# Editing a nanobody against CLPT1

The target was the chloroplastic ATP-dependent Clp protease ATP-binding subunit CLPT1 of Arabidopsis thaliana.

Target sequence: STVLNVPIAQPENGSSDKIPKWSARAIKSLAMGELEARKLKYPSTGTEAILMGILVEGTSTVAKFLRGNGVTLFKVRDETLSLLGKSDMYFFSPEHPPLTEPAQKAIAWAIDEKNKSDVDGELTTAYLLLGVWSQKDSAGRQILEKLGFNEDKAKEVEKSMNEDVDLSFKKQGQ

Starting nanobody, numbered sequentially along the chain: EVQLVESGGGLVQPGGSLRLSCAASGFYLFLYTLSWVRQAPGKGLEWIGRISFLGYTSYNPSLKSLVTISRDNSKNTLYLQMNSLRAEDTATYYCARGRYGDDYAMDIWGQGTTVTVSS

In silico complex, binder last:
């Protein structure tokens, strides 16, 4: 098959001038984020869930970059639980928890940035990570900051969208 | 402006089929849970079904065999396909946008489109 089985699949996005085609890794990262929110019994899929989804998918250049800089799945999950707890105990967790407002804005940001780009290609996981970063008060942003991600590292991710790929083990000091 | 606008309603014979459309403007439709709801004359609201931001659908069990929800993200449009229509399906049909982080609250509603199934 040439098409992934993710329900927000490329066929819906691949033909749109206004919604760019998403990379397979970006689609999987988002879907895995929803699953992480569901596993934690959260009522919604926030920027922290998207961040966890990127790390659970694990094979994108930015997932490797995050791990190389100390932003690992177990640490992000631990920080998520510390920050958000087991929220909304009076609500059951939906089977498909909807996006929070900051998560919607993160994705909208990623789409807008890709559409501004002169570079042909897909909306990659890099755009999704930077979308999370753009949401300054969101849980995903706060967790990234707590684990040492900063504007310089965000600029390194930005360079990977417009340069030859050269991100392996660029920075190892934690 | 954030809007939802339904269309495609009208008069249809029993046993017929109809596809309703719901055009979204002012926001990316795929970022939200979207629902179809109907109200028969003199009756309360009846939830038909919804589609998640990842495209998963869920339906009122009593209507599941008669309806299909789909969307076209490139047109920012939600659809409701209805088959084997009966007089009791006469209603005003609404699309609605789910509120942030809450599958059970809807913050934006369309004006509705009326379906009349003549018997």

Every structure and every effect on binding described here came from computation, not experiment.

## Step 1: p.Tyr56His + p.Tyr104Trp

The predicted verdict on p.Tyr56His + p.Tyr104Trp was neutral, so the starting design remained the current lead. In CDR2, histidine kept the tyrosine's packing against target His96, added a hydrogen bond to it and reached target Leu4. In CDR3, tryptophan only grazed target Phe92, where tyrosine had rested. A gain and a loss may have cancelled.

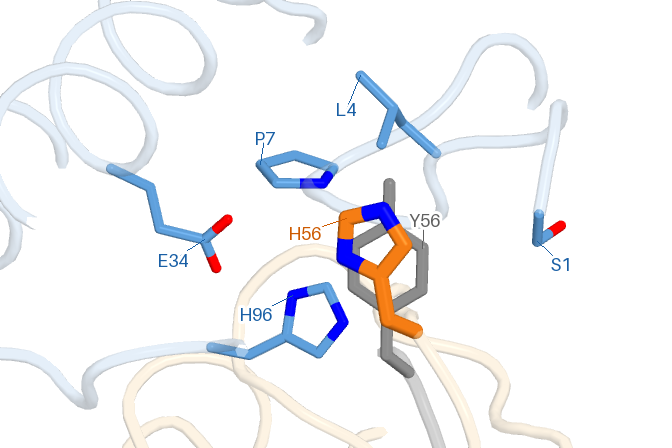
The p.Tyr56His edit, with the old side chain gray, the new one orange, and target residues including Leu4, Glu34 and His96 blue. These views use one predicted model apiece and draw its polar contacts as dashes; some don't hold up in repeat predictions, and the text doesn't count them.

## Step 2: p.Tyr56Trp

The model suggested that p.Tyr56Trp probably left affinity lower than before, and it was not kept. Tryptophan still lay against target His96, but the nanobody shifted and its Phe53 lost target Leu30 and Pro98. The larger ring may have been accommodated at its neighbour's expense.

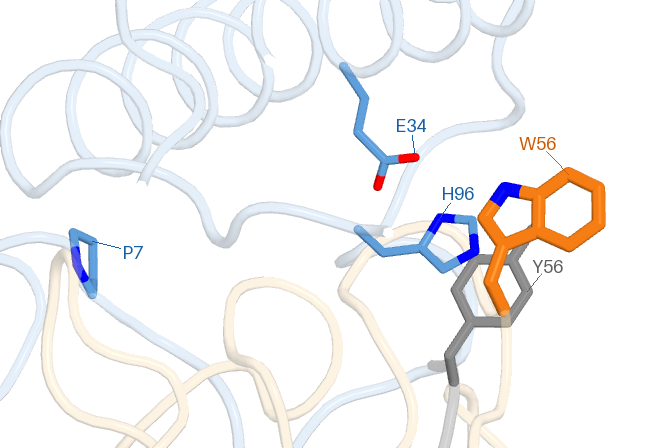
The p.Tyr56Trp edit beside target Pro7, Glu34 and His96.

## Step 3: p.Leu31Asp

On evaluation, the p.Leu31Asp binder was predicted to bind far more weakly than the current lead. In CDR1, Leu31 had packed against target Gln104 and Ile107, with its backbone hydrogen-bonded to that glutamine. The variant could not be placed reliably and was dropped. Burying a carboxylate where a hydrophobic side chain had sat was a likely cost.

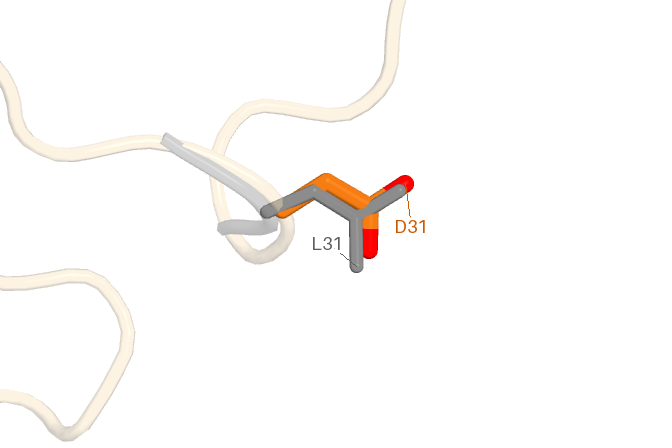
The p.Leu31Asp edit, with the old binder laid onto the new pose and no target residue near enough to draw.

## Step 4: p.Leu54Phe

Relative to the current lead, p.Leu54Phe seemed to disfavor complex formation in the model and was set aside. Like leucine, phenylalanine at this CDR2 position met target Leu30, Ala31 and Glu34. However, the pose moved, and binder Phe53 lost target Glu34, Thr45 and Pro98. As in step 2, a bulkier residue kept its own partners while apparently dislodging a neighbour.

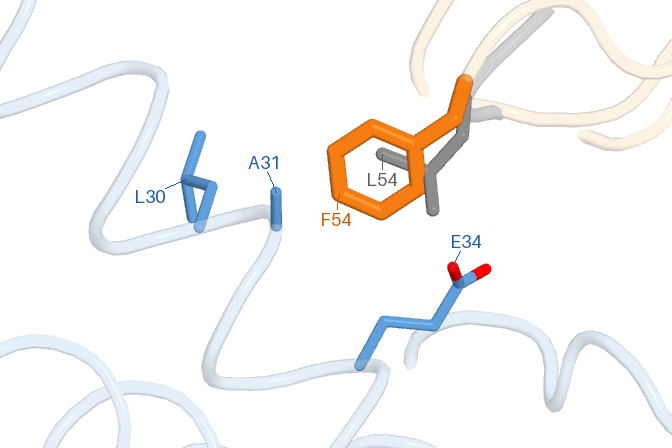
The p.Leu54Phe edit near target Leu30, Ala31 and Glu34, with the old binder overlaid on the new pose.

## Step 5: p.Leu31Trp + p.Tyr100Arg + p.Asp103Tyr

There was reason to expect that p.Leu31Trp + p.Tyr100Arg + p.Asp103Tyr made binding far weaker, so the current lead stood. Binder Leu31 had contacted target Gln104 and Ile107. In CDR3, Tyr100 had met target Glu101 and Gln104, and Asp103 target Pro98. No dependable pose remained. Crowding by tryptophan was plausible, but the edits could not be judged separately.

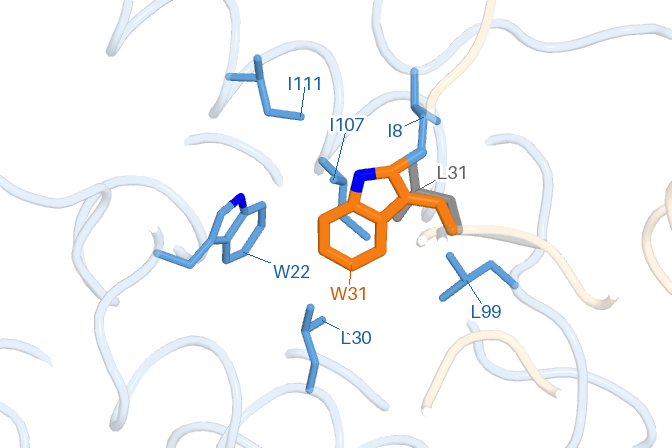
The p.Leu31Trp edit among target Trp22, Leu99, Ile107 and Ile111, with the old binder overlaid on the new pose.

## Step 6: p.Leu54Phe + p.Tyr56Leu + p.Gly101Lys

Upon p.Leu54Phe + p.Tyr56Leu + p.Gly101Lys, the complex was predicted to form far less readily, and the set was discarded. Binder Leu54 had rested on target Leu30, Ala31 and Glu34, and binder Tyr56 on target His96. Gly101 in CDR3 had skimmed target Pro43, Ser44, Pro98 and Leu99. The new placement was uncertain. Phenylalanine had already fared worse alone, and lysine may have lacked room beside the target's loops.

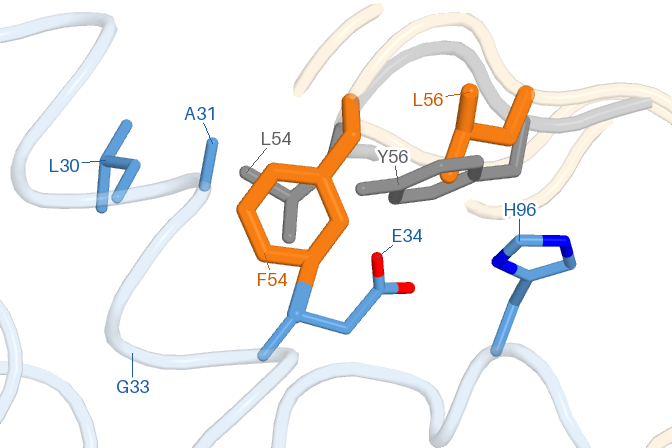
The p.Leu54Phe + p.Tyr56Leu edits near target Leu30, Glu34 and His96, with the old binder overlaid on the new pose.

## Step 7: p.Tyr100Ala + p.Ala105Ile

For p.Tyr100Ala + p.Ala105Ile, the computed verdict was a large gain, and this design became the current lead. Binder Ala100 kept the contact with target Glu101 but gave up target Gln104, while binder position 105 had no steady partner before or after. Binder Tyr28 and Phe30 also lost target Ile19. These losses did not explain the gain. CDR3 may have settled better, but neither edit could be credited alone.

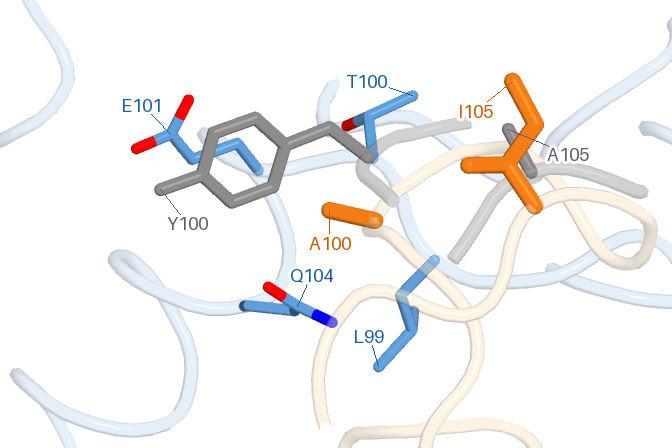
The p.Tyr100Ala + p.Ala105Ile edits with target Leu99, Thr100, Glu101 and Gln104.

## Step 8: p.Phe27His + p.Thr33Trp

Modelling suggested that p.Phe27His + p.Thr33Trp left affinity far lower, and neither edit was retained. In CDR1, Phe27 had only brushed target Glu12, and Thr33 target Pro98, yet the variant had no trustworthy pose. Residues that scarcely reach the target may still shape a loop or sit where extra bulk cannot fit.

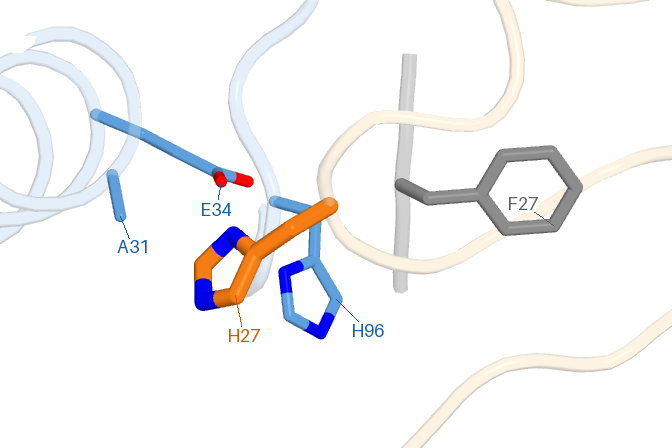
The p.Phe27His edit with target Ala31, Glu34 and His96, the old binder overlaid on the new pose.

## Step 9: p.Phe30Leu + p.Ser58Tyr

The binder carrying p.Phe30Leu + p.Ser58Tyr was predicted to bind about as strongly as the current lead, which stayed. In CDR1, Phe30 had packed against target Pro7, Ala9, Ile107 and Ile111, whereas leucine met target Ile19. In CDR2, Tyr58 stood against target His96 and hydrogen-bonded to it, where serine had lacked a steady partner. Binder Tyr32 lost a hydrogen bond to target Gln104. The exchange seemed roughly even.

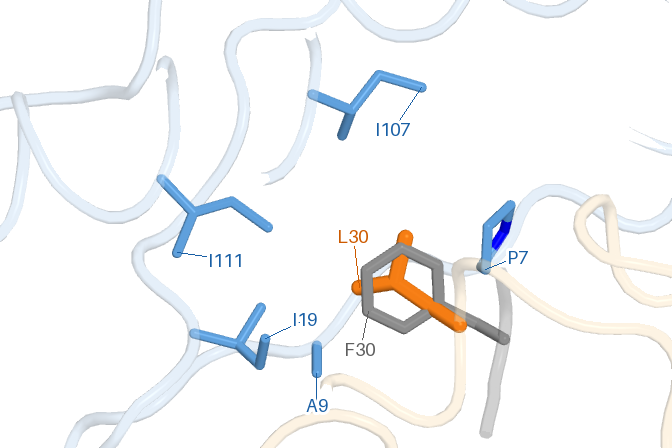
The p.Phe30Leu edit among target Pro7, Ala9, Ile19, Ile107 and Ile111.

## Step 10: p.Phe53Met + p.Gly101Leu

Against the current lead, p.Phe53Met + p.Gly101Leu was predicted to disfavor complex formation greatly and was dropped. Binder Phe53 had spanned target Leu30, Glu34, Thr45, Pro98 and Leu99, and binder Gly101 by now shared a backbone-to-backbone hydrogen bond with target Leu99. No convincing arrangement survived. Losing the broad ring, crowding that close backbone approach, or both could have been responsible.

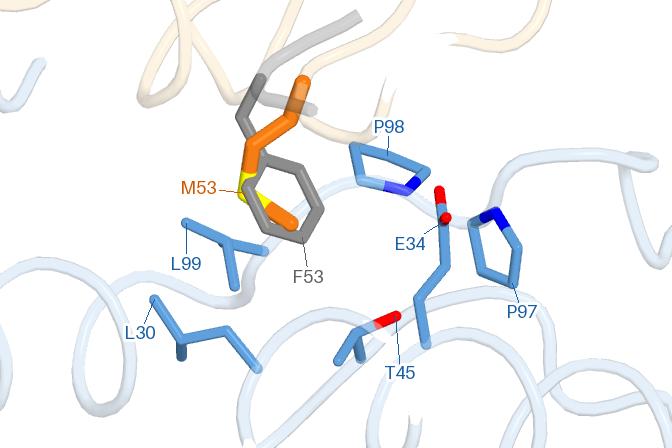
The p.Phe53Met edit among target Leu30, Glu34, Thr45, Pro98 and Leu99.

## Step 11: p.Tyr28Met + p.Gly101Leu + p.Asp103Phe

Binding was expected to be far weaker with p.Tyr28Met + p.Gly101Leu + p.Asp103Phe, so the current lead held. Tyr28 in CDR1 had lain against target Gln10, Pro11 and Ile111, while binder Gly101 and Asp103 had engaged target Leu99 and Pro98, respectively. The variant's position was unresolved. Replacing the glycine again accompanied a large loss, which suggested a need for a tiny residue there without proving it.

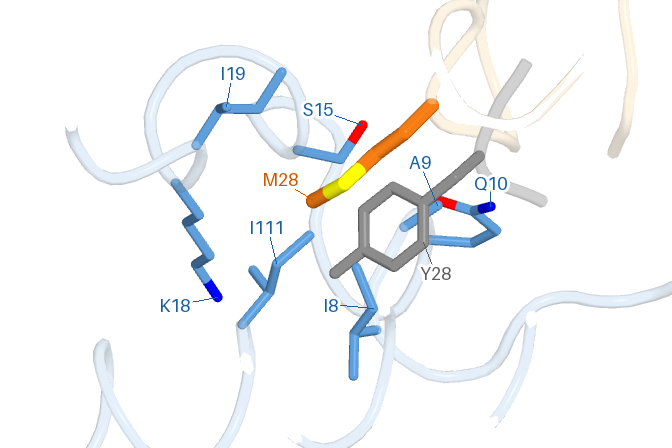
The p.Tyr28Met edit near target Gln10, Lys18, Ile19 and Ile111.

## Step 12: p.Leu31Asp + p.Leu54Phe + p.Ala100His

After p.Leu31Asp + p.Leu54Phe + p.Ala100His, the modelled complex formed far less readily, and nothing was carried forward. Binder Leu31 had met target Leu99, Gln104 and Ile107, binder Leu54 the helix around target Ala31, and binder Ala100 target Glu101. No reliable pose emerged. Since the first two edits had each been unfavorable alone, this said little about histidine.

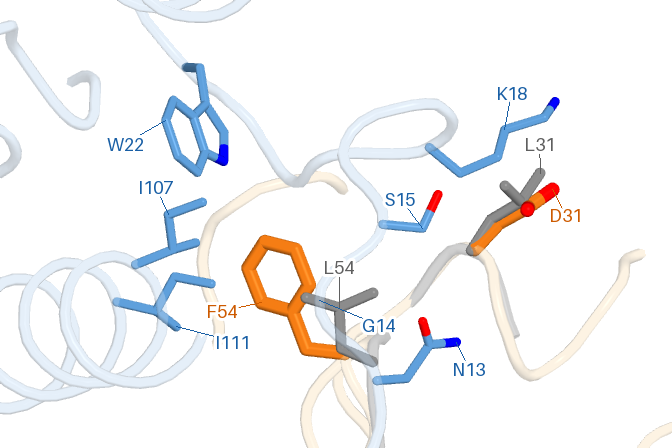
The p.Leu31Asp + p.Leu54Phe edits with target Lys18, Trp22, Ile107 and Ile111, the old binder overlaid on the new pose.

## Step 13: p.Phe30Met

The predicted verdict on p.Phe30Met was a gain, making this variant the current lead. Phenylalanine had contacted target Pro7, Ala9, Ile107 and Ile111. Methionine instead reached target Ile8 and Trp22, and binder Tyr28 regained target Ile19. Methionine is flexible and its sulfur often sits well against aromatic rings, which may have suited the tryptophan. Here the credit belonged to a single edit.

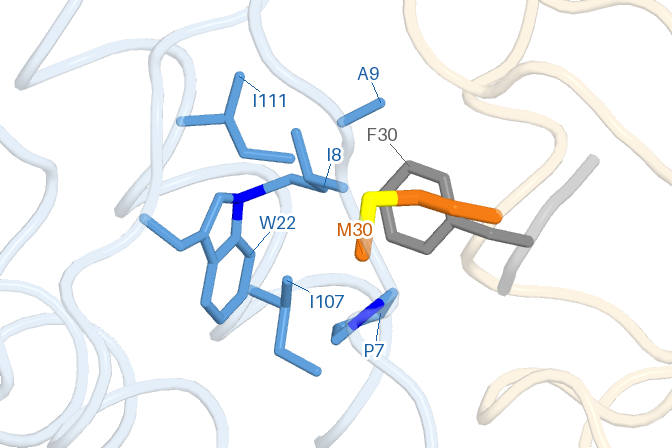
The p.Phe30Met edit among target Ile8, Trp22, Ile107 and Ile111.

## Step 14: p.Asp103Asn

The model suggested that p.Asp103Asn left affinity about where it was, and the current lead was unchanged. Asparagine kept the packing against target Pro98 and added a hydrogen bond to the backbone of target His96. An amide can donate to a backbone carbonyl, as a carboxylate cannot, but such a bond may only have replaced one with water.

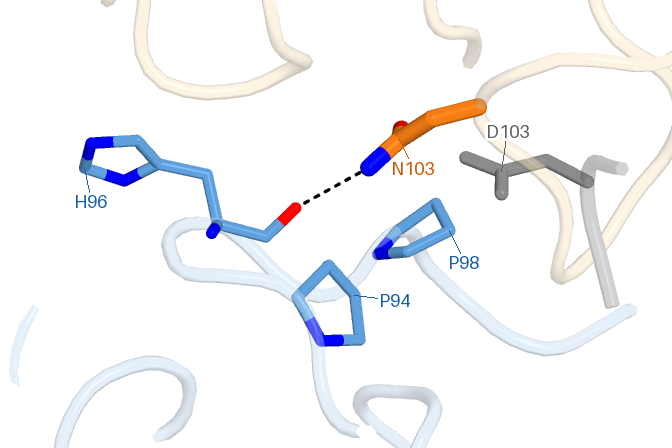
The p.Asp103Asn edit beside target Pro94, His96 and Pro98.

## Step 15: p.Gly55Tyr + p.Ala100Asn

Once evaluated, the p.Gly55Tyr + p.Ala100Asn binder was predicted to bind far more weakly than the current lead and was discarded. Position 55 in CDR2 had no lasting target contact in either form, and binder Asn100 touched target Glu101 as alanine had. The pose shifted, however, and binder Phe53 lost target Leu30 and Pro98. Removing glycine may have reshaped CDR2, although asparagine could also have contributed.

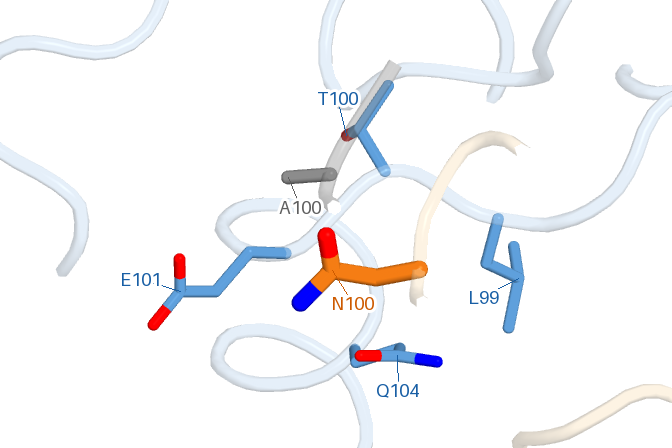
The p.Ala100Asn edit with target Leu99, Thr100, Glu101 and Gln104.

## Step 16: p.Met30Ser + p.Asp103Glu + p.Tyr104Asn

Relative to the current lead, p.Met30Ser + p.Asp103Glu + p.Tyr104Asn seemed to disfavor the modelled complex strongly and was not adopted. Binder Ser30 stayed against target Ile8 and hydrogen-bonded to its backbone, but lost target Trp22. Binder Glu103 added target Pro94 to the Pro98 contact, while binder Asn104 let go of target Phe92. Binder Tyr28 also lost target Ile19 and Ile111, and binder Leu31 lost target Leu99. New polar contacts apparently did not repay the lost hydrophobic packing.

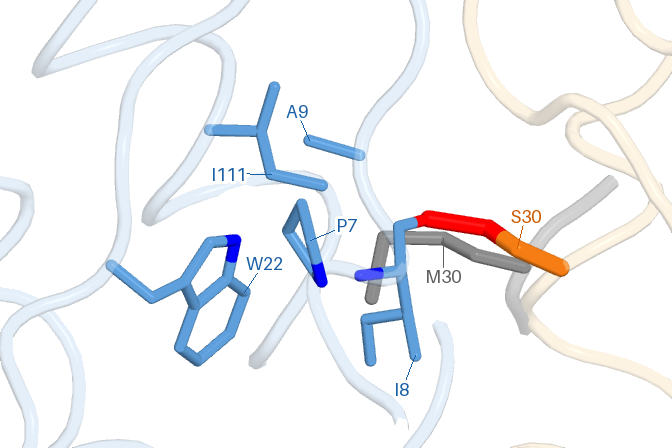
The p.Met30Ser edit near target Ile8, Trp22 and Ile111.

## Step 17: p.Asp102His + p.Asp103Asn + p.Tyr104Asn

Upon p.Asp102His + p.Asp103Asn + p.Tyr104Asn, the complex was predicted to form slightly more readily, and this became the current lead. Binder position 102 only grazed target Pro98 before and after. Binder Asn103 kept target Pro98 and hydrogen-bonded to the backbone of target His96, while binder Asn104 gave up target Phe92. As the pose shifted, binder Leu31 gained target Ala108 and binder Tyr32 lost its hydrogen bond to target Gln104. Removing neighbouring negative charges may have helped, though p.Asp103Asn alone had been neutral.

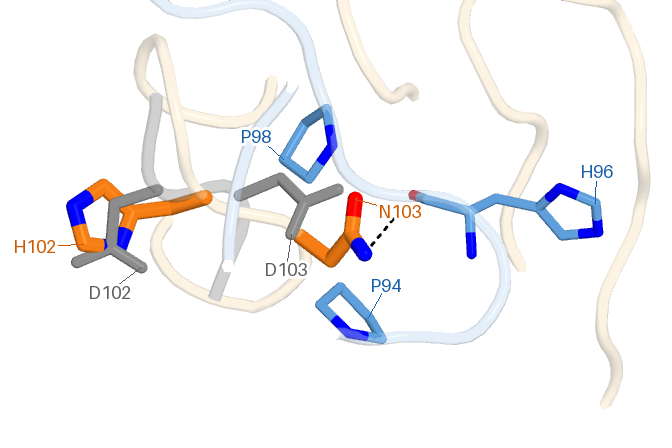
The p.Asp102His + p.Asp103Asn edits beside target Pro94, His96 and Pro98, with the old binder overlaid on the new pose.

## The final design and what the predictions favored

The best design overall came from step 17 and carried p.Phe30Met + p.Tyr100Ala + p.Asp102His + p.Asp103Asn + p.Tyr104Asn + p.Ala105Ile. It was predicted to bind far better than the starting nanobody, with a confidently modelled interface.

Final sequence: EVQLVESGGGLVQPGGSLRLSCAASGFYLMLYTLSWVRQAPGKGLEWIGRISFLGYTSYNPSLKSLVTISRDNSKNTLYLQMNSLRAEDTATYYCARGRAGHNNIMDIWGQGTTVTVSS

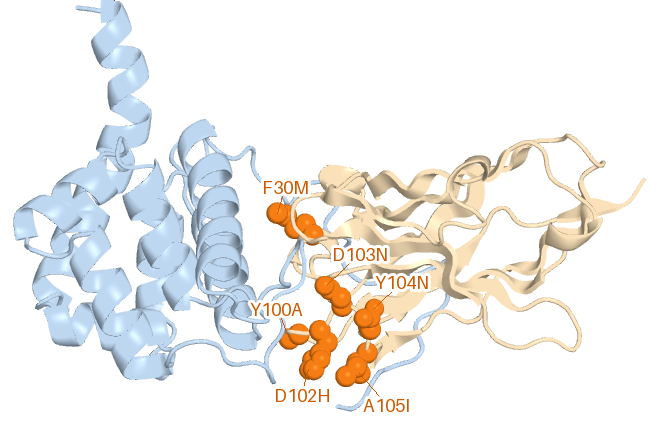
The whole final complex, with the target pale blue, the binder pale orange and side chains that differ from the start as orange spheres.

The predictions favored a largely hydrophobic grip by CDR1 and CDR2. In CDR1, aromatic Tyr28 covered target Ile19, Ala108 and Ile111 and hydrogen-bonded to target Asp112. The binder's flexible Met30 lay against target Ile19 and Trp22, its aliphatic Leu31 against target Leu99, Gln104, Ile107 and Ala108, and its Tyr32 against that same glutamine. In CDR2, the Phe53 ring bridged the target's Leu30 helix and Pro98 loop, supported by a medium-sized Leu54 on that helix and by Tyr56 on target His96.

In CDR3, the favored designs had small residues, Ala100 and Gly101, where the backbone approached target Leu99, although this evidence came only from combined edits. Binder position 103 accepted aspartate or asparagine, and the ring at 104 appeared dispensable.

The predictions argued against a negative charge at binder position 31, a larger ring at 54 and probably at 56, and combinations that replaced the binder's Gly55 or Gly101. Above all, they favored keeping binder Phe53 seated and CDR1's hydrophobic packing intact over collecting extra hydrogen bonds.